Client: The target is a nucleotidyl transferase AbiEii/AbiGii toxin family protein from Actinomycetota.

Target sequence: MTDFQVEVARLFFGLVESEGFLLAGGAALVAQALTDRPTQHLGFFAGPDSGNVVATRDAFETAAQERGWSVRRVRDGVTFCRLVVSGPDSLVVDLALDTPPSRPPTAGFIGPTFDLEELAGRKTLALFDRAEARDFTDVYALVRRYGKELLLARAAEVDTGFDTAVFAQMLGTLSRFEDSELPVPGDRVSELRSFFASWAVELVDDLAG

Starting minibinder: MTVEEFVERAEAIGDEADEADPEELRRLRRELLIAAGNVDPEEIRRDPGFQPLVDAAVEAVEARIEARDPFPDR

Predicted structure:
């Protein structure tokens, strides 16, 4: 994480209104040293009964202004807001209500975050749901630490709609990306593609029996 | 499948997306991506408009997700 990302996250978690929010997404992976890819976003997520997006946004904007930063609202809703925070650098900050943690949160370096295994499952769900280039690279890094079985189990714990047959099909969509679109060193792309192709075949074979 | 079959699928997905809740929108995006991956490679090579068509269809669904759902970049 950059110094500005750390400073913004610490400002956020210093607010009373931030109670119930957890650091999530790619920034949470970087903060826990689970991946080293760059991110330009901070995501803070709370369960619908645990956090208040509007109140926390207002408190955060006030605190940021006191630091000499500007905040622009890109999206402004009661369950989700997206902010652009401008100080020594520029940063996208999302506040969202989402599925509550299924495992006890852990104390991270910067502030509270999801349990590491749950975070890994939620990234597996991102691949299942949208299959963006960064989702493949994040899951590839996580699978080397946690293994395939744990990732699938944790995804299913977070979302009952998770389906391994559909997940195998989503793995096949990696072919839509040019090598340059994948946020990994170019000499690692071939091994990444081979890994996901093998995993997709393995999942199909397991479903057949 | 053919490009024409993909277009029919993408149009049906677009119609369903107009009234879809956030979970259904995520499912429809998955179906769109899977469908695009199932188009015959020979058809794709012959039709330079295919990839822009896929990109546009995906972007339309993604715009609705952004309007109705917490951002999926977790």
């Amino acid at each position: 994480m950059t110094d500005f990302q750390v400073e913004v996250a610490r400002l956020f978690f210093g607010l009373v209104e931030s109670e119930g929010f957890l650091l999530a997404g790619g920034a949470a992976l970087v903060a826990q040293a689970l991946t080293d890819r760059p991110t330009q976003h901070l995501g803070f997520f709370a369960g619908p009964d645990s956090g208040n997006v509007v109140a926390t946004r207002d408190a955060f904007e006030t605190a940021a202004q006191e630091r000499g930063w500007s905040v622009r609202r890109v999206r402004d809703g009661v369950t989700f807001c997206r902010l652009v925070v401008s100080g020594p650098d520029s940063l996208v900050v999302d506040l969202a209500l989402d599925t509550p943690p299924s495992r006890p949160p852990t104390a991270g370096f910067i502030g509270p975050t999801f349990d590491l295994e749950e975070l890994a499952g939620r990234k597996t769900l991102a691949l299942f749901d949208r299959a963006e280039a960064r989702d493949f690279t994040d899951v590839y890094a996580l699978v080397r630490r946690y293994g395939k079985e744990l990732l699938l189990a944790r995804a299913a714990e977070v979302d009952t709609g998770f389906d391994t047959a559909v997940f195998a099909q989503m793995l096949g969509t990696l072919s839509r990306f040019e090598d340059s679109e994948l946020p990994v060193p170019g000499d690692r792309v071939s091994e990444l593609r081979s890994f996901f192709a093998s995993w997709a075949v393995e999942l199909v074979d397991d479903l057949a029996g | 499948m053919t490009v024409e079959e993909f277009v029919e699928r993408a149009e049906a997905i677009g119609d369903e997306a107009d009234e879809a809740d956030p979970e259904e929108l995520r499912r429809l995006r998955r179906e769109l991506l899977i469908a695009a991956g199932n188009v015959d490679p020979e058809e794709i090579r012959r039709d330079p408009g295919f990839q822009p068509l896929v990109d546009a269809a995906v972007e339309a669904v993604e715009a609705r997700i952004e309007a109705r759902d917490p951002f999926p970049d977790r």

Consultant: All structures and binding outcomes here are computer predictions, judged by a model's score for the interface rather than measured.

Client: The first round is P70V+F71Q+P72M, in the binder's tail loop. P70 and F71 rest against target F80, and P72 has a backbone hydrogen bond to target R130. What happens?

Consultant: The variant is inferior by the score, so the start remains the incumbent. The binder shifts, and none of the new residues keeps a steady contact. Losing rigid prolines and an aromatic ring together may loosen the tail.

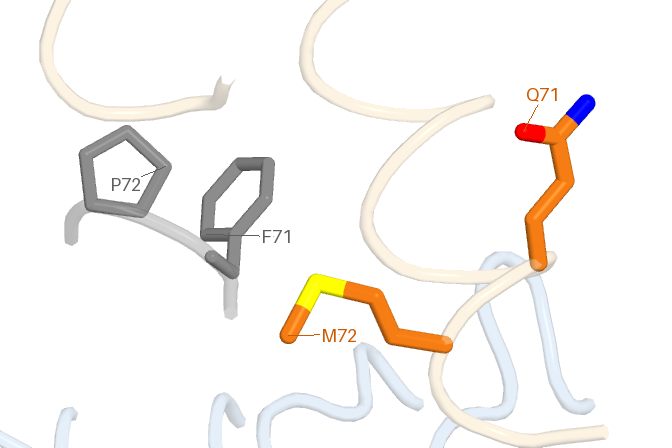
Binder mutations P72M and F71Q, with the old binder laid onto the new pose and no target residue near enough to draw; close-ups show old side chains in gray, new ones in orange and target residues in blue. Dashes in these pictures mark polar contacts in a single prediction; the text follows the consensus of the predictions, so the two can differ.

Client: What about P72E alone, at the proline bonded to target R130?

Consultant: It is predicted to be harmless but brings no gain, so the incumbent stays. The glutamate only grazes target H41, R82, D94 and R130. This proline seems dispensable in the starting design.

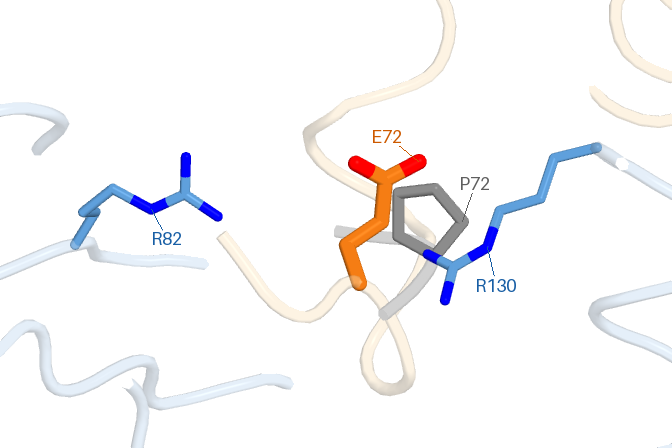
P72E with target R82 and R130.

Client: Next is Q51K, in binder helix 4, where the glutamine has no steady target contact.

Consultant: This is predicted to bind more tightly and becomes the incumbent. The lysine forms a salt bridge with target E181. That charge pairing probably outweighs the tail's lost links from P72 to target R130 and from D73 to target R134.

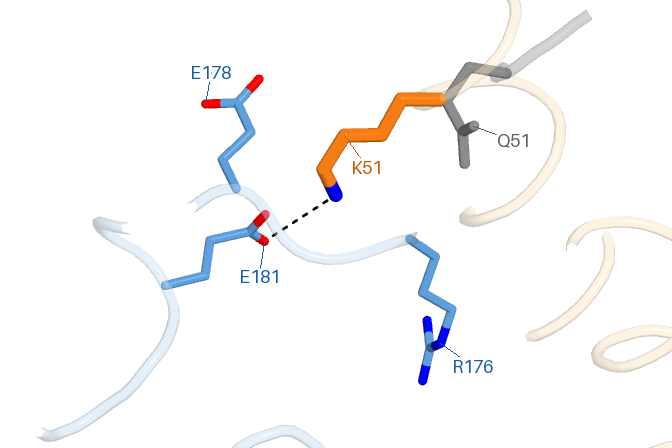
Q51K with target R176, E178 and E181.

Client: And R26T+P70A+R74A? R26, in helix 2, brushes target D129, P70 now contacts target T79, and R74 has a salt bridge with target D98.

Consultant: Predicted binding is much weaker. T26 lies against target D129, but neither alanine holds a contact, and the pose moves, costing binder R30 its packing on D129. Lost tail anchors could be responsible, though the mutations cannot be separated.

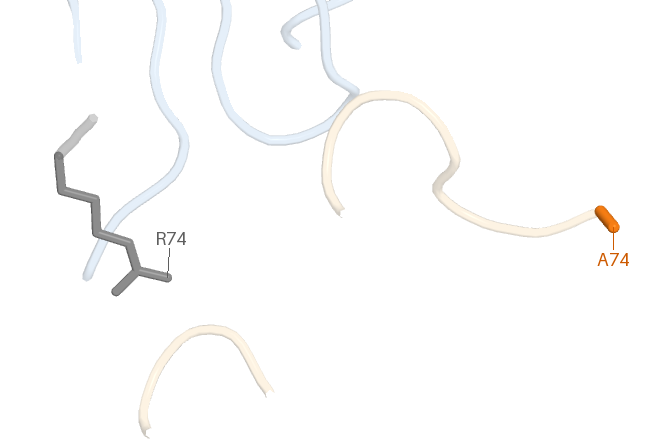
R74A, with the old binder laid onto the new pose and no target residue near enough to draw.

Client: How does R26I+K51W+P72G fare? R26 lightly touches target D129, K51 pairs with target E181, and P72 sits against target F80.

Consultant: By the score it is far inferior. I26 meets target D129, W51 leans on target R176, and G72 hardly reaches F80. Tryptophan cannot replace the salt bridge, which plausibly contributes, and the shifted pose again loosens binder R30's packing.

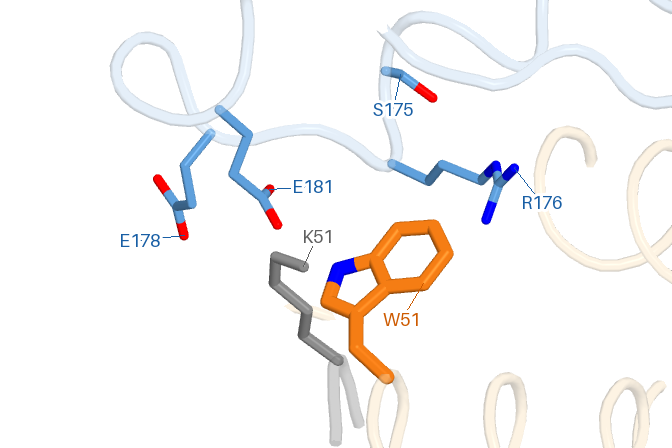
K51W with target S175, R176, E178 and E181.

Client: Now I34A, in helix 2. The isoleucine packs against target Q169 and M170.

Consultant: That mutation alone is predicted to be very harmful. Alanine still touches Q169 but loses M170, and although binder L33 picks up M170, it evidently cannot compensate. This spot appears to need more hydrophobic bulk than a methyl group.

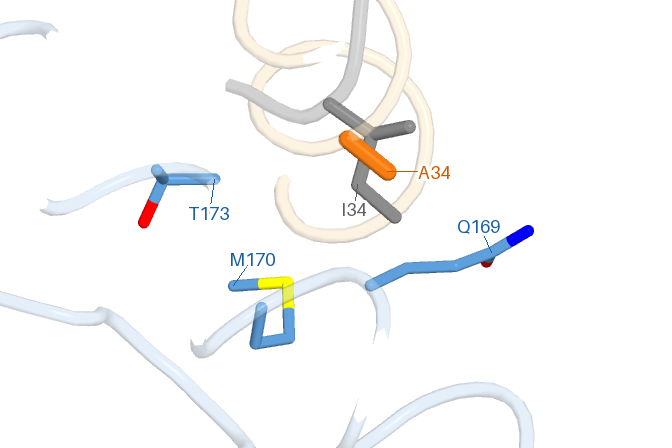
I34A with target Q169, M170 and T173.

Client: What of A20G+E66D+F71L? A20 is in a loop with no steady contact, E66 in helix 4 has a backbone hydrogen bond to target R75, and F71 lies on target T79 and L97.

Consultant: The score is essentially level, and the incumbent stays. G20 makes no contact, while D66 skims target R75 and L71 skims target F80. In the shifted pose binder P72 gains target F45, so gains and losses may cancel.

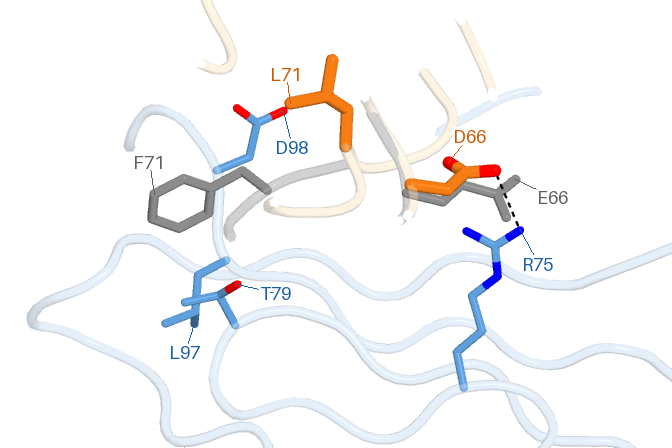
F71L and E66D with target R75, T79, L97 and D98.

Client: Then I65E+D73L. I65, in helix 4, has no steady partner, and D73 forms a salt bridge with target R82.

Consultant: The pair is predicted to bind more weakly. E65 finds no partner, while L73 settles on target F45, F80 and A96. The R82 bridge is gone, and binder R74 trades target D98 for D159. The new hydrophobic contact may not repay those changes, or E65 may carry its own cost.

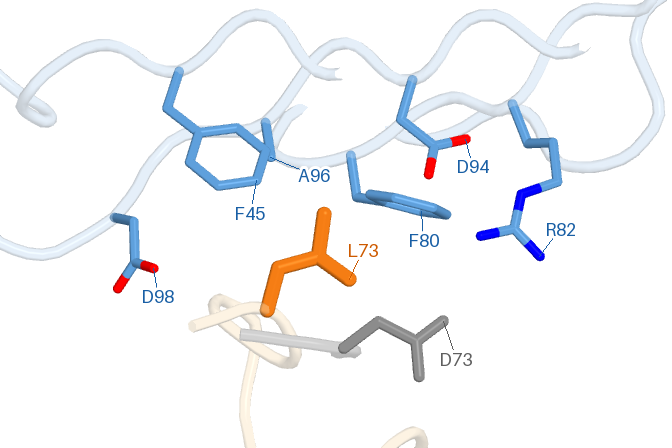
D73L with target F45, F80, R82, D94, A96 and D98.

Client: How about K51Q+A67K? K51 bridges to target E181, and A67, in helix 4, has no steady contact.

Consultant: This one is inferior by the score. Neither new residue engages the target, and the pose shifts. Since installing the lysine helped on its own, losing its salt bridge is the likeliest cause.

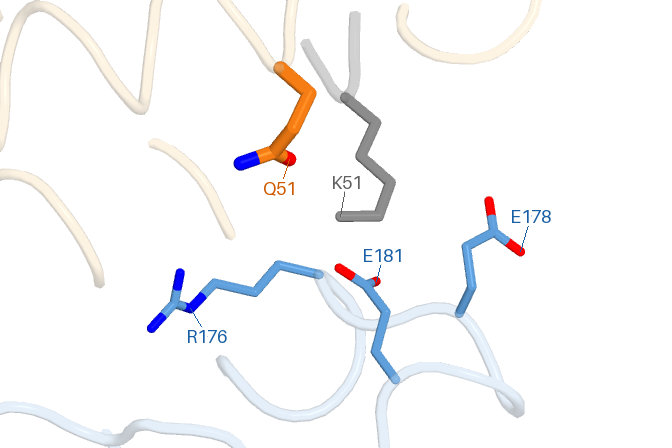
K51Q with target R176, E178 and E181.

Client: Next, R30Y+I34F in helix 2. R30 packs against target F128, D129 and M170 and forms a salt bridge with D129, while I34 covers target Q169 and M170.

Consultant: Predicted binding falls sharply. The model cannot place the binder reliably, so there are no new contacts to interpret. The rings may fit poorly here, and neither supplies a positive charge.

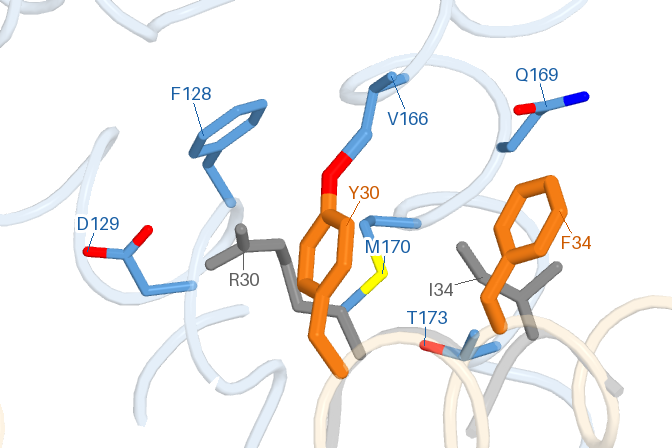
R30Y and I34F with target F128, D129, V166, Q169, M170 and T173.

Client: And R30G+R74N? These arginines pack against and pair with target D129 and D98, respectively.

Consultant: The pair is predicted to be severely harmful, again without a trustworthy pose. Both charge pairings become impossible, and glycine also strips away packing and tends to destabilize helices. Any of these could contribute.

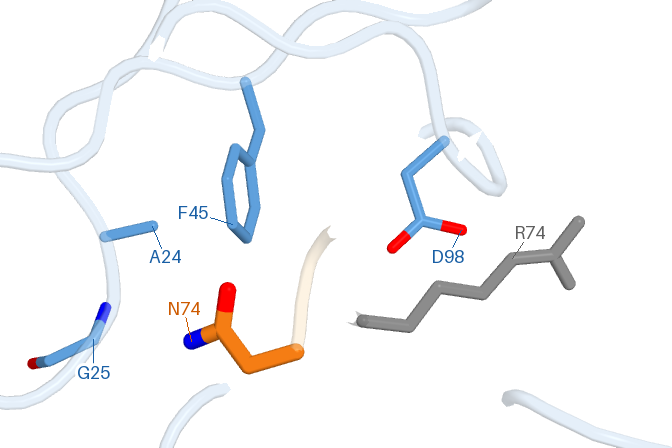
R74N, with the variant laid onto the earlier design's pose, beside target A24, G25, F45 and D98.

Client: What does G37A+E59A do? G37, in helix 2, just reaches target S175, and E59, in helix 4, has no steady contact.

Consultant: It is superior by the score, and both mutations enter the incumbent. A37 rests on target T173, while A59 makes no contact. The added methyl plausibly fills a small gap and steadies the helix, though a contribution from E59A cannot be excluded.

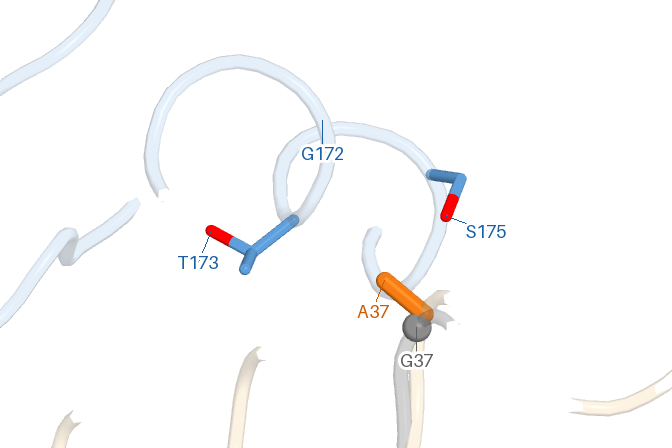
G37A with target G172, T173 and S175.

Client: Now R30H+E66F. R30 has its packing and its bridge to target D129, and E66 now forms a salt bridge with target R75.

Consultant: Weaker binding is predicted. H30 hydrogen-bonds to the backbone of target F128 and packs against F128, D129, V166 and M170, while F66 lies on target R75. Both salt bridges disappear, suggesting that packing is an incomplete substitute for charge pairing.

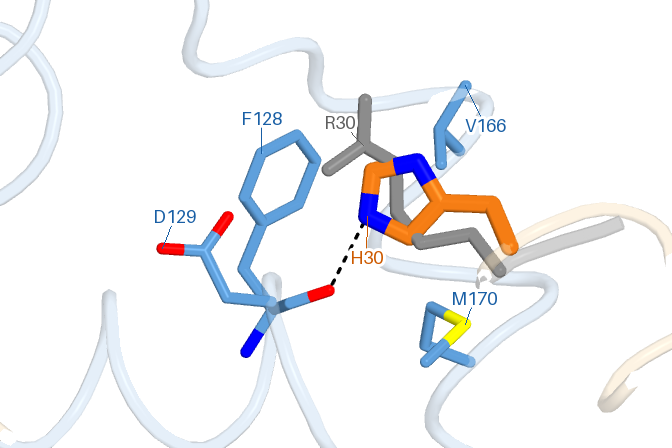
R30H with target F128, D129, V166 and M170.

Client: What about A57L+E66D+F71R? A57, in helix 4, has no steady contact, E66 pairs with target R75, and F71 lies against target L97 and D98.

Consultant: The combination is predicted to be helpful and becomes the incumbent. D66 keeps the salt bridge, while L57 and R71 have no steady partners, so the mutated residues' contacts do not explain the gain. It may be indirect, as binder P72 gains target F45 and A96, and binder K51 gains target E178.

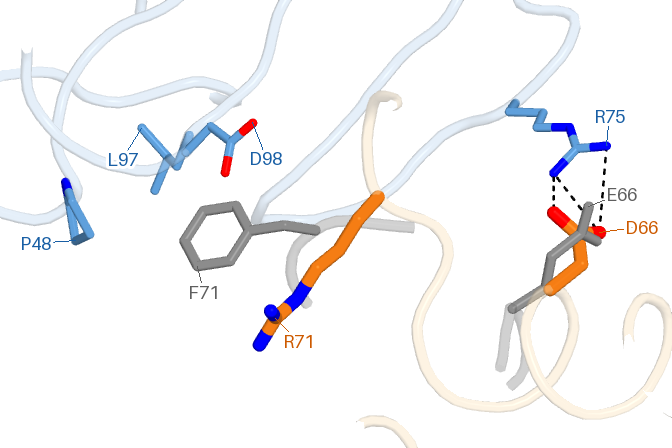
F71R and E66D with target P48, R75, L97 and D98.

Client: And R30Y+A37Q+P72K? R30 bridges to target D129, A37 touches target T173, and P72 nestles against target F45, F80 and A96.

Consultant: The variant is markedly inferior by the score. Y30 contacts target V166 and M170 and hydrogen-bonds to Q169, Q37 meets target G172, and K72 touches target F45 and pairs with D98. These additions apparently cannot offset losing the D129 bridge and packing such as binder I34 on target M170.

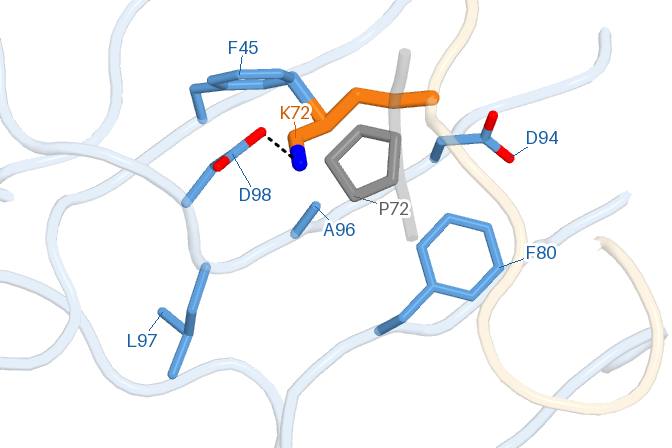
P72K with target F45, F80, D94, A96, L97 and D98.

Client: How does R30F+D55E do? R30 holds target F128, D129 and M170. D55, in helix 4, pairs with target R176 and sits near the like-charged E181.

Consultant: It is predicted to bind far more weakly. F30 packs on target V166, Q169 and M170 but leaves D129, and E55 loses R176 while remaining near E181. Binder I34 also slips off target M170, and A37 off T173. The lost bridges and disturbed packing probably share the blame.

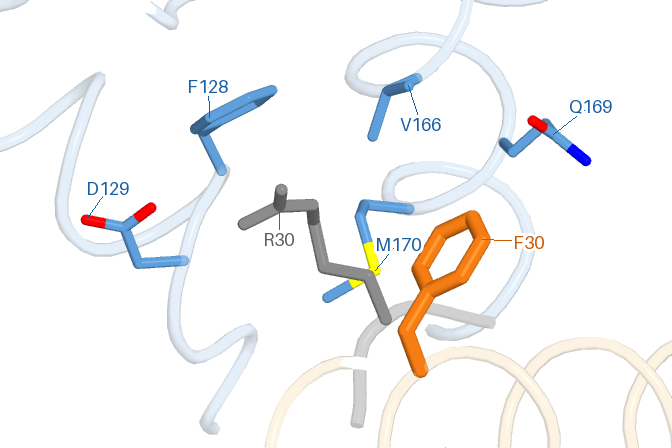
R30F with target F128, D129, V166, Q169 and M170.

Client: Which design is best overall?

Consultant: The incumbent carrying G37A+Q51K+A57L+E59A+E66D+F71R, which is far superior to the start by the score and has a confidently predicted interface.

Final sequence: MTVEEFVERAEAIGDEADEADPEELRRLRRELLIAAANVDPEEIRRDPGFKPLVDALVAAVEARIDARDPRPDR

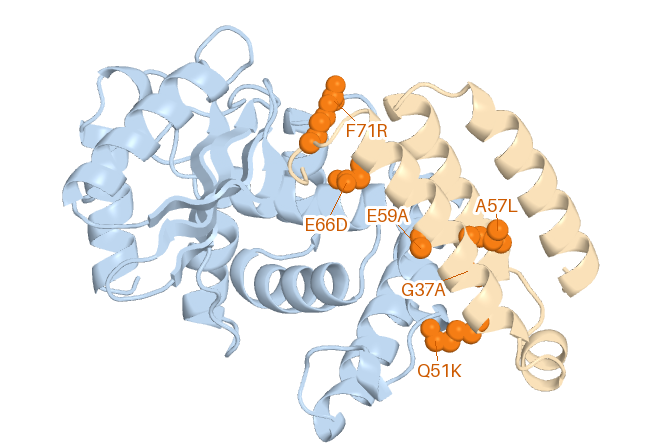
The whole final complex, with the target in pale blue, the binder in pale orange and side chains that differ from the start as orange spheres.

Client: So what does this target want from a binder?

Consultant: The predictions favor a binder helix 2 fitted against the target's helical surface. That means arginine at 30 for target D129, a bulky aliphatic residue such as isoleucine at 34 for target Q169 and M170, and probably a small alanine at 37 for target T173. Binder R29 and L33 add flanking contacts. Every variant replacing R30 loses ground, although each carries other mutations too.

On binder helix 4, they favor lysine at 51 for target E181 and, less certainly, aspartate at 55 for target R176 and an acidic residue at 66 for target R75. In the tail, binder P70 and P72 cover the hydrophobic patch around target F80, and D73 pairs with target R130, while position 71 can do without its ring.

The predictions argue against shrinking binder I34, trading salt bridges for aromatic or other hydrophobic packing, and removing both tail prolines together with F71.